The starting design was a nanobody (VHH) set against a largely helical face of mTERF from Musa, with all three CDRs touching the target. Binding outcomes and structures alike came from computation, and none was measured.

Target sequence: MVFRRLGWSEDEFRIAFQRAPLFLLVSEPRMRKMVQFLMEEVKLKASNLSREPRLLMYSLENRLLPRFSVFRMMEAKGLVKDGSERQRTSLVIGMFTCSVRTFLEKYVRRYSEVAPELMNVYNGRVH

Starting nanobody, numbered sequentially along the chain: QVQLQESGGGLEQPGGSLRLSCATSGVIFSVHNMGWYRQAPGKQRELVATFIFESLTKYADFVEGRFTISRDNAKNTVYLQMNGLRPEDTAVYYCHARSYGGSPSSNRDYWGQGTQVTVSS

Folding the sequences together gives this model.
């Protein structure tokens, strides 16, 4: 039922269930909102979600949105290396799935000299 | 800082139309919700319509298809097209923006000063 709305094949559903079965506990309204954000705004494919179902379980407001804002600021400043769509997708998923400590060290503080505004973006501040 | 300036309010007849505009300034990369709330005298401020991120929209049930939210990113402006106005729509309409940070204490709300919409009987 839910997996057909995501565009998952039966095999993709099986993969997602094996990796993080608790995604089935996400309510249908929340699932719809998460899928819309991840596929329409972040531009992930359904197969990306089946291989990383934890993305459906994270906080949209406290994890995905602030981290994606950092990613977009990095893009705007030319800090994201031009590469394949697969490379872009891998970077974004890595930014969503890593710990807060890793996220801050790897993507925010690392660029503090050339892009000090990344910390402000992560903290929800508008310059 | 996000700065919000509403315009387009006024007096209308029932069944009439108004278009509200909200000009925004500031760095929009961290603003996630942008839209409209309203507050009638003696009532709590309530959602009318909002963008969630860039393209997802949410409307309050009382809108009943009469209002449409839109945006022009080149002009940094969000609009509310209000059709089929009713006396019950009389309220101050506020432009609203929200940014989310890495913790709940980092979330920020920004409000315009409001624009009066009055629908006479």
């Amino acid at each position: 039922m839910v997996f057909r709305r995501l565009g998952w094949s039966e095999d993709e559903f099986r993969i997602a269930f094996q990796r993080a079965p608790l995604f089935l506990l996400v309510s249908e309204p929340r699932m719809r909102k998460m899928v819309q954000f991840l596929m329409e705004e972040v531009k992930l494919k359904a197969s990306n979600l089946s291989r990383e179902p934890r993305l459906l379980m994270y906080s949209l407001e406290n994890r995905l949105l602030p981290r994606f804002s950092v990613f977009r600021m990095m893009e705007a400043k030319g800090l994201v290396k031009d590469g394949s769509e697969r490379q872009r997708t891998s970077l974004v998923i890595g930014m969503f799935t890593c710990s807060v400590r890793t996220f801050l060290e790897k993507y925010v503080r690392r660029y503090s000299e050339v892009a000090p505004e990344l910390m402000n973006v992560y903290n929800g501040r508008v310059h | 800082q996000v700065q919000l300036q509403e315009s387009g309010g006024g007096l209308e007849q029932p069944g009439g139309s108004l278009r509200l505009s909200c000009a925004t300034s500031g760095v929009i990369f961290s603003v996630h919700n942008m839209g409209w709330y309203r507050q009638a005298p003696g009532k709590q401020r309530e959602l009318v319509a909002t963008f969630i991120f860039e393209s997802l929209t949410k409307y309050a049930d009382f809108v009943e298809g009469r209002f449409t939210i839109s945006r022009d990113n080149a002009k940094n402006t969000v609009y509310l097209q209000m059709n089929g106005l009713r006396p019950e729509d009389t309220a101050v309409y506020y432009c609203h923006a929200r940014s989310y940070g890495g913790s709940p204490s980092s979330n920020r709300d920004y409000w315009g000063q409001g624009t009066q919409v009055t629908v006479s009987s």

In CDR1, the binder's Phe29 and His32 lay along the target's stretch from Leu65 to Ala76. CDR2 set Phe53 among the target's Phe37, Glu41, Leu65, Phe68 and Arg72. CDR3 reached Glu61, Leu65 and the tail around Tyr122.

The first variant combined K58E in CDR2 with S99T in CDR3. Lys58 had no stable contact, while Ser99 hydrogen-bonded to the backbone of the target's Gly124. Predicted affinity increased sharply, and the variant became the current lead. Thr99 kept the serine's contacts, and Glu58 formed a salt bridge with the target's Lys33. Replacing a like charge with an opposite one plausibly helped, though the edits were not tested separately.

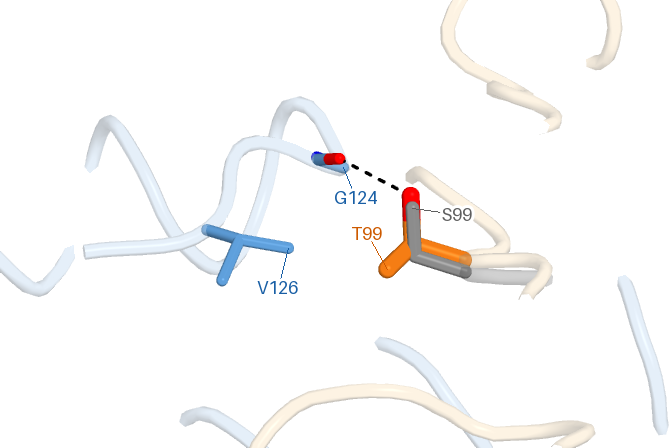
S99T beside the target's Gly124 and Val126, with the old side chain gray, the new one orange and target residues blue. Here and below, any dashes link polar atoms that lie close in one sampled model; the description keeps to bonds found in a majority of the models.

Y110F removed the hydroxyl from a CDR3 tyrosine that grazed the target's Gly124 and Val126. Predicted affinity was essentially unchanged, and the edit was not kept. Phe110 rested against Val126, suggesting that the hydroxyl mattered little.

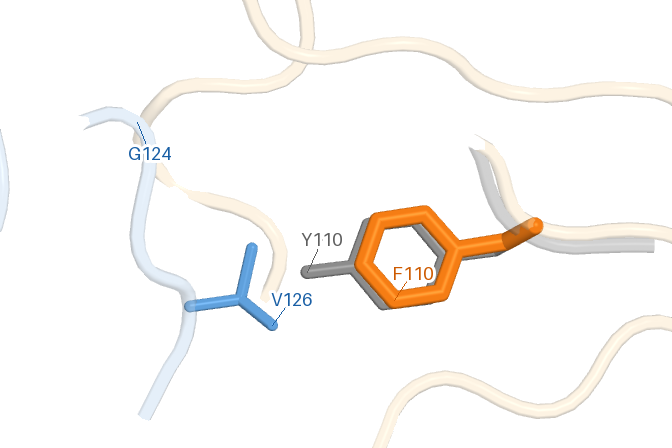
Y110F with the target's Gly124 and Val126.

E54D came with S106R. In CDR2, Glu54 formed a salt bridge with the target's Arg72 and a backbone hydrogen bond to Glu41, despite their like charges; CDR3's Ser106 touched Asn123. The variant was expected to be a weaker binder than the current lead. Asp54 kept those contacts and Arg106 added a hydrogen bond to Asn123, but the binder's Gly102 lost its backbone bond to Tyr122, which may have outweighed the gain.

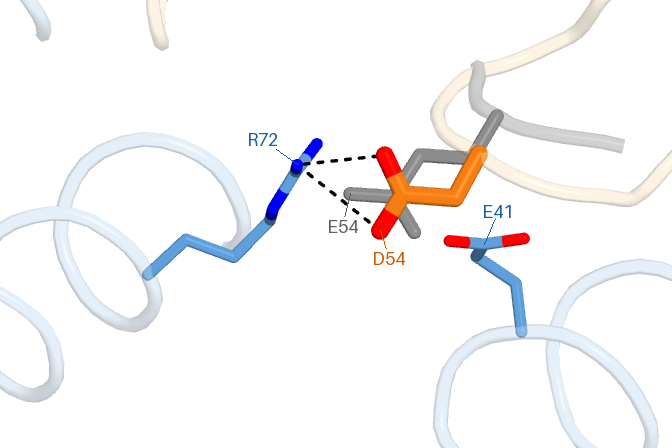
E54D with the target's Glu41 and Arg72.

F53Y and Y100Q changed two aromatic residues: Phe53, in the patch around the target's Phe37 and Phe68, and CDR3's Tyr100, lying against Glu61 and Leu65. Predicted affinity decreased steeply. Tyr53 stayed in the patch and hydrogen-bonded to Arg72, while Gln100 touched only Glu61. Uncovering Leu65 at position 100 could have been costly, as could a hydroxyl in a largely nonpolar site.

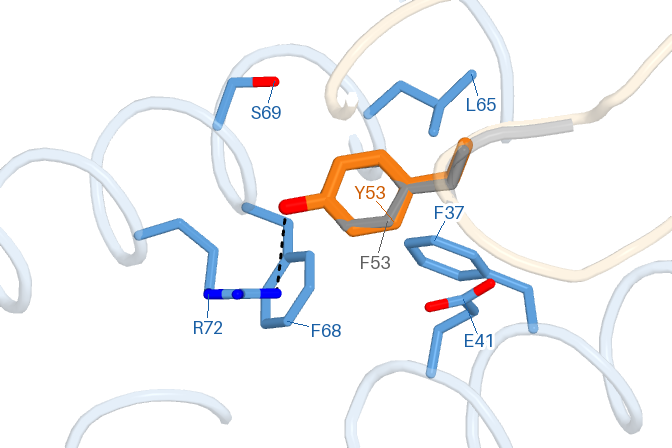
F53Y among the target's Phe37, Glu41, Leu65, Phe68 and Arg72.

Y100D was paired with G102D, altering the ring on the target's Glu61 and Leu65 and the glycine bonded to Tyr122's backbone. A much weaker binder was expected. No reliable pose emerged, so the new contacts were unknown. An aspartate at position 100 would plausibly cover Leu65 poorly and repel Glu61.

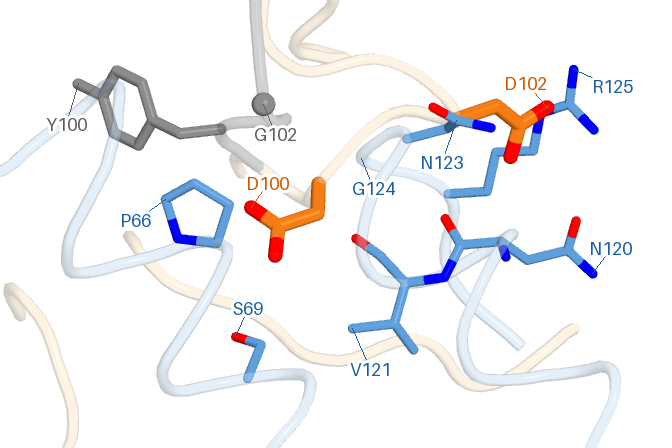
Y100D and G102D laid onto the earlier design's pose, near the target's Pro66, Ser69, Val121 and Asn123.

The next variant carried I52L and G102A. CDR2's Ile52 only brushed the target's Lys33 and Glu41, and Gly102 held the backbone bond to Tyr122. Predicted affinity decreased. Ala102 preserved that bond and added contact with Tyr122, while Leu52 remained marginal. The salt bridge from Glu58 to Lys33 disappeared, however, a possible cause of the decline.

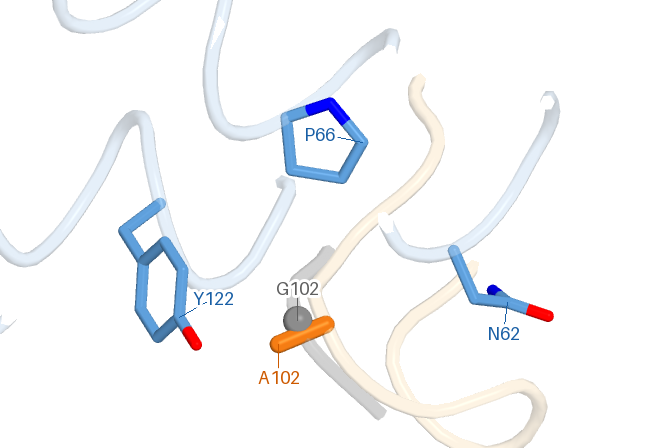
G102A with the target's Asn62, Pro66 and Tyr122.

T99S, which undid an earlier edit, was tried with G101N. Thr99 bonded to the target's Gly124, and Gly101 lightly touched both the tail and the region around Asn62. This variant was expected to be a weaker binder. The pose shifted: Asn101 met Val121, Ser99 had no stable contact, and the binder's His32 lost its hold on Leu65. New polar contacts with Glu61 apparently did not compensate.

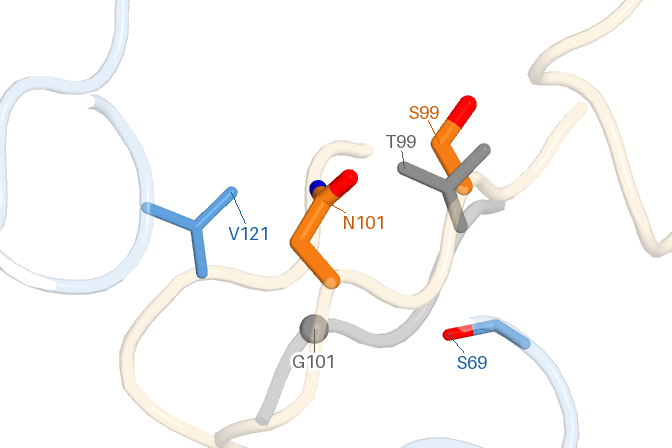
G101N and T99S near the target's Ser69 and Val121, with the old binder laid onto the new pose.

Y110P replaced the tyrosine skimming the target's Gly124 and Val126. Predicted affinity decreased greatly. Pro110 made no lasting contact, the binder moved, and its His32 parted from Leu65 and Ser69. Since phenylalanine was tolerated here, the ring may have supported CDR3's shape, or proline may have distorted the backbone.

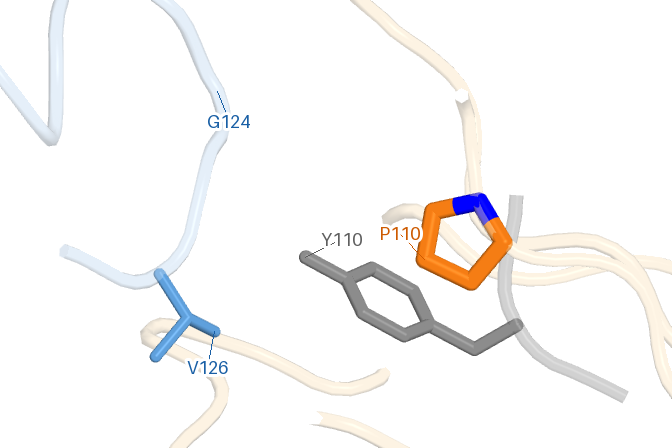
Y110P with the target's Gly124 and Val126.

N107K changed a CDR3 asparagine with no stable target contact. Predicted affinity increased, making this variant the current lead. Lys107 had no stable contact either, although the binder's Phe53 regained the target's Leu65 and Pro104 regained Asn62. Any benefit was probably indirect, and the contacts did not fully explain it.

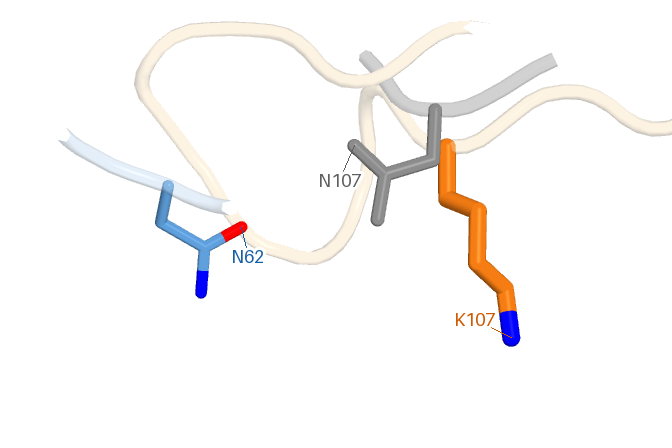
N107K with the target's Asn62.

L56N altered a CDR2 leucine that lay across the target's Gln36, Phe37, Glu40 and Glu41. The result was expected to be a weaker binder. Asn56 added hydrogen bonds to Gln36's backbone and to Glu41, but left Phe37 and Glu40. Nonpolar contact seemed to be worth more here than extra hydrogen bonds.

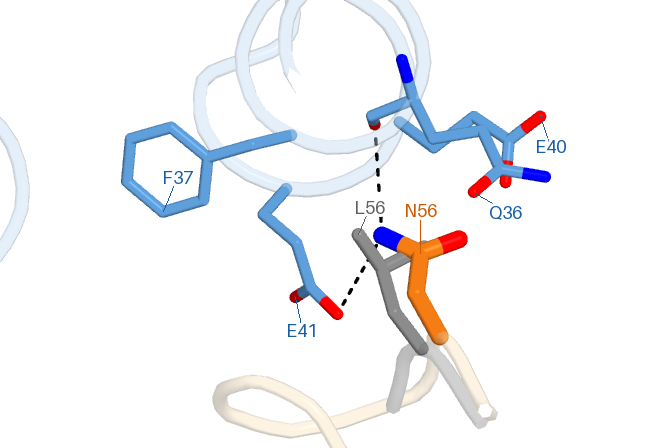
L56N with the target's Gln36, Phe37, Glu40 and Glu41.

F53A and Y100M together replaced the ring in the target's Phe37 and Phe68 patch and the ring over Glu61 and Leu65. There was a large decrease in predicted affinity. Ala53 reached only Phe37 and Met100 only Glu61, and the binder's His32 also let go of Leu65. Stripping so much cover from that leucine was a likely cause.

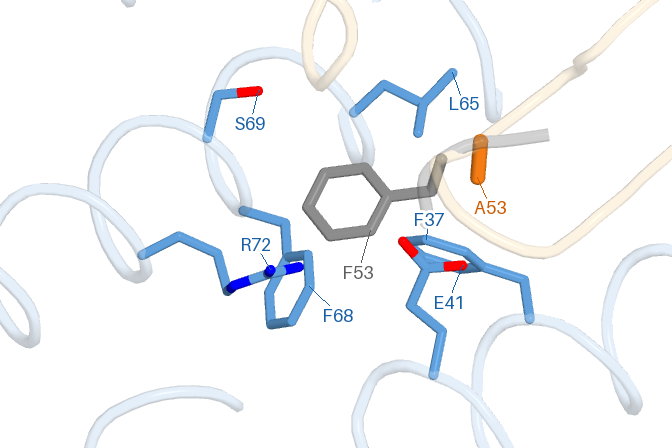
F53A among the target's Phe37, Glu41, Leu65, Phe68 and Arg72.

G102N added a side chain to the glycine bonded to the target's Tyr122. Predicted affinity held about level, and the current lead stood. Asn102 kept the backbone bond and leaned against Tyr122, so glycine did not appear essential.

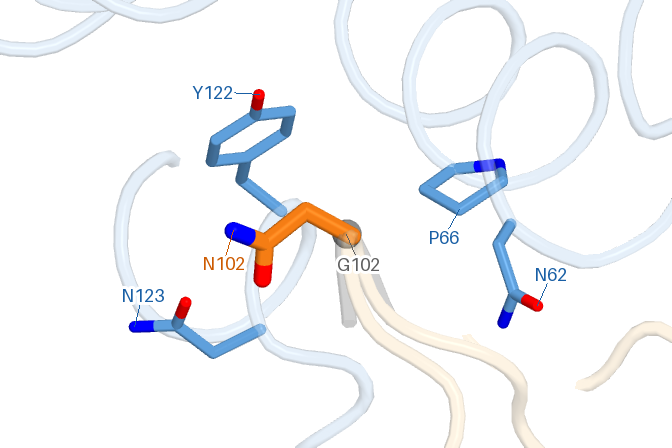
G102N with the target's Asn62, Pro66, Tyr122 and Asn123.

F53G and Y110G removed the side chains of Phe53, in its nonpolar patch, and Tyr110, which now rested on the target's Val126. The variant was expected to be a far weaker binder. Gly53 scarcely reached Glu41, Gly110 had no stable contact, and the binder's Leu56 lost Glu40 and Glu41. Emptying the patch probably loosened CDR2, though losing Tyr110 may also have contributed.

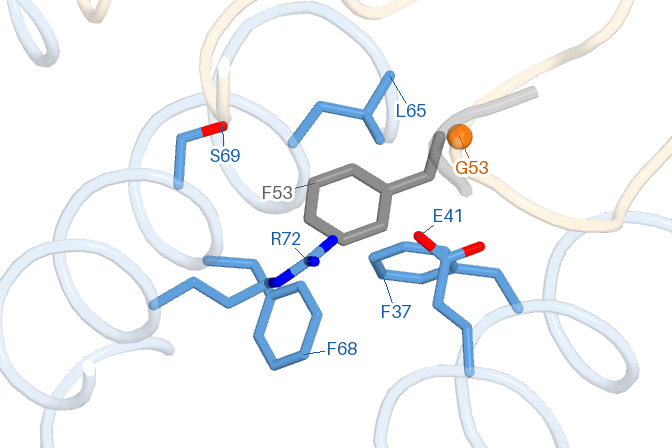
F53G among the target's Phe37, Glu41, Leu65, Phe68 and Arg72.

F53M was combined with G101Y, changing the ring in that same patch and the glycine that grazed the target's tail. A stronger binder was expected, and it became the current lead. Met53 kept all the phenylalanine's partners, while Tyr101 spread over Val121, Tyr122, Asn123, Gly124 and His127. The pose shifted, and the binder's Glu54 lost both its salt bridge to Arg72 and its closeness to Glu41's charge. The broad tyrosine contact was a plausible source of the gain, but neither edit was isolated.

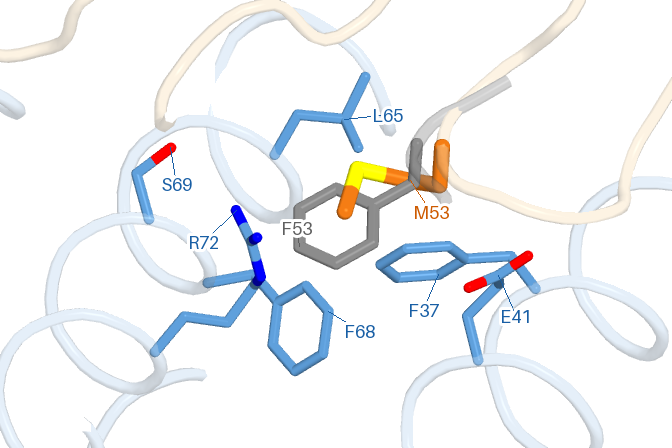
F53M among the target's Phe37, Glu41, Leu65, Phe68 and Arg72.

L56I was paired with Y100L. Leu56 touched the target's Gln36, Phe37 and Glu41, and Tyr100 covered Glu61, Leu65 and Pro66. Predicted affinity decreased sharply. In a shifted pose, Ile56 lost Glu41, Leu100 kept only Leu65, and the binder's Phe29 left Arg72 and Met73. Hydrophobicity alone evidently did not suffice, and side-chain size and shape probably mattered too.

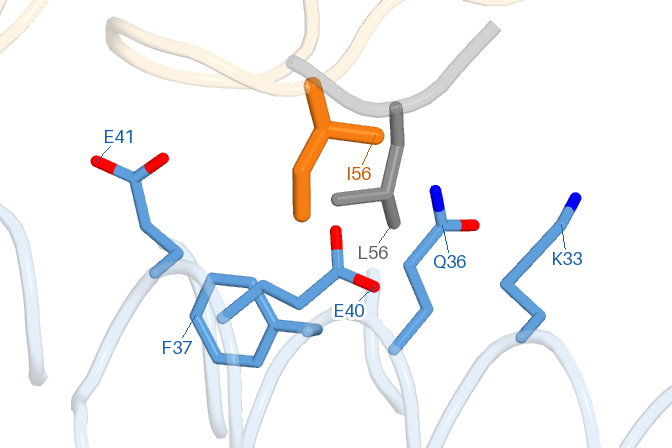
L56I with the target's Gln36, Phe37, Glu40 and Glu41.

The best design overall carried F53M, K58E, S99T, G101Y and N107K. It had a confidently modelled interface and was expected to be a much stronger binder than the start.

Final sequence: QVQLQESGGGLEQPGGSLRLSCATSGVIFSVHNMGWYRQAPGKQRELVATFIMESLTEYADFVEGRFTISRDNAKNTVYLQMNGLRPEDTAVYYCHARTYYGSPSSKRDYWGQGTQVTVSS

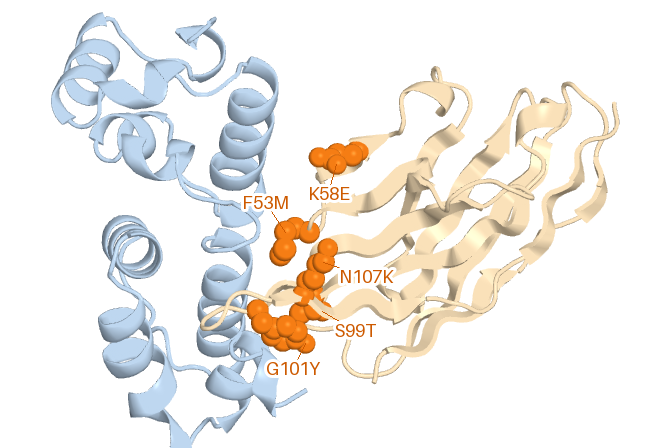
The whole final complex, with the target pale blue, the binder pale orange and side chains that differ from the start as orange spheres.

The predictions favored large nonpolar side chains on the target's helices: methionine or phenylalanine at binder position 53 against Phe37, Leu65 and Phe68, leucine at 56 against Phe37, and tyrosine at 100 spanning Glu61 and Leu65. Every variant replacing Tyr100 had far lower predicted affinity, although each carried a second edit. In CDR1, Phe29 lay on Arg72 and Met73, and His32's hold on Leu65 was lost in several variants predicted to be weaker.

Around that core, the favored designs had glutamate at 58 facing the target's Lys33, threonine at 99, tyrosine at 101 on the tail, a backbone bond from 102 to Tyr122, and lysine at 107. Position 110 accepted either tyrosine or phenylalanine. The predictions argued against very small residues at 53, proline at 110, paired aspartates at 100 and 102, and trading nonpolar contact for hydrogen bonds at 56.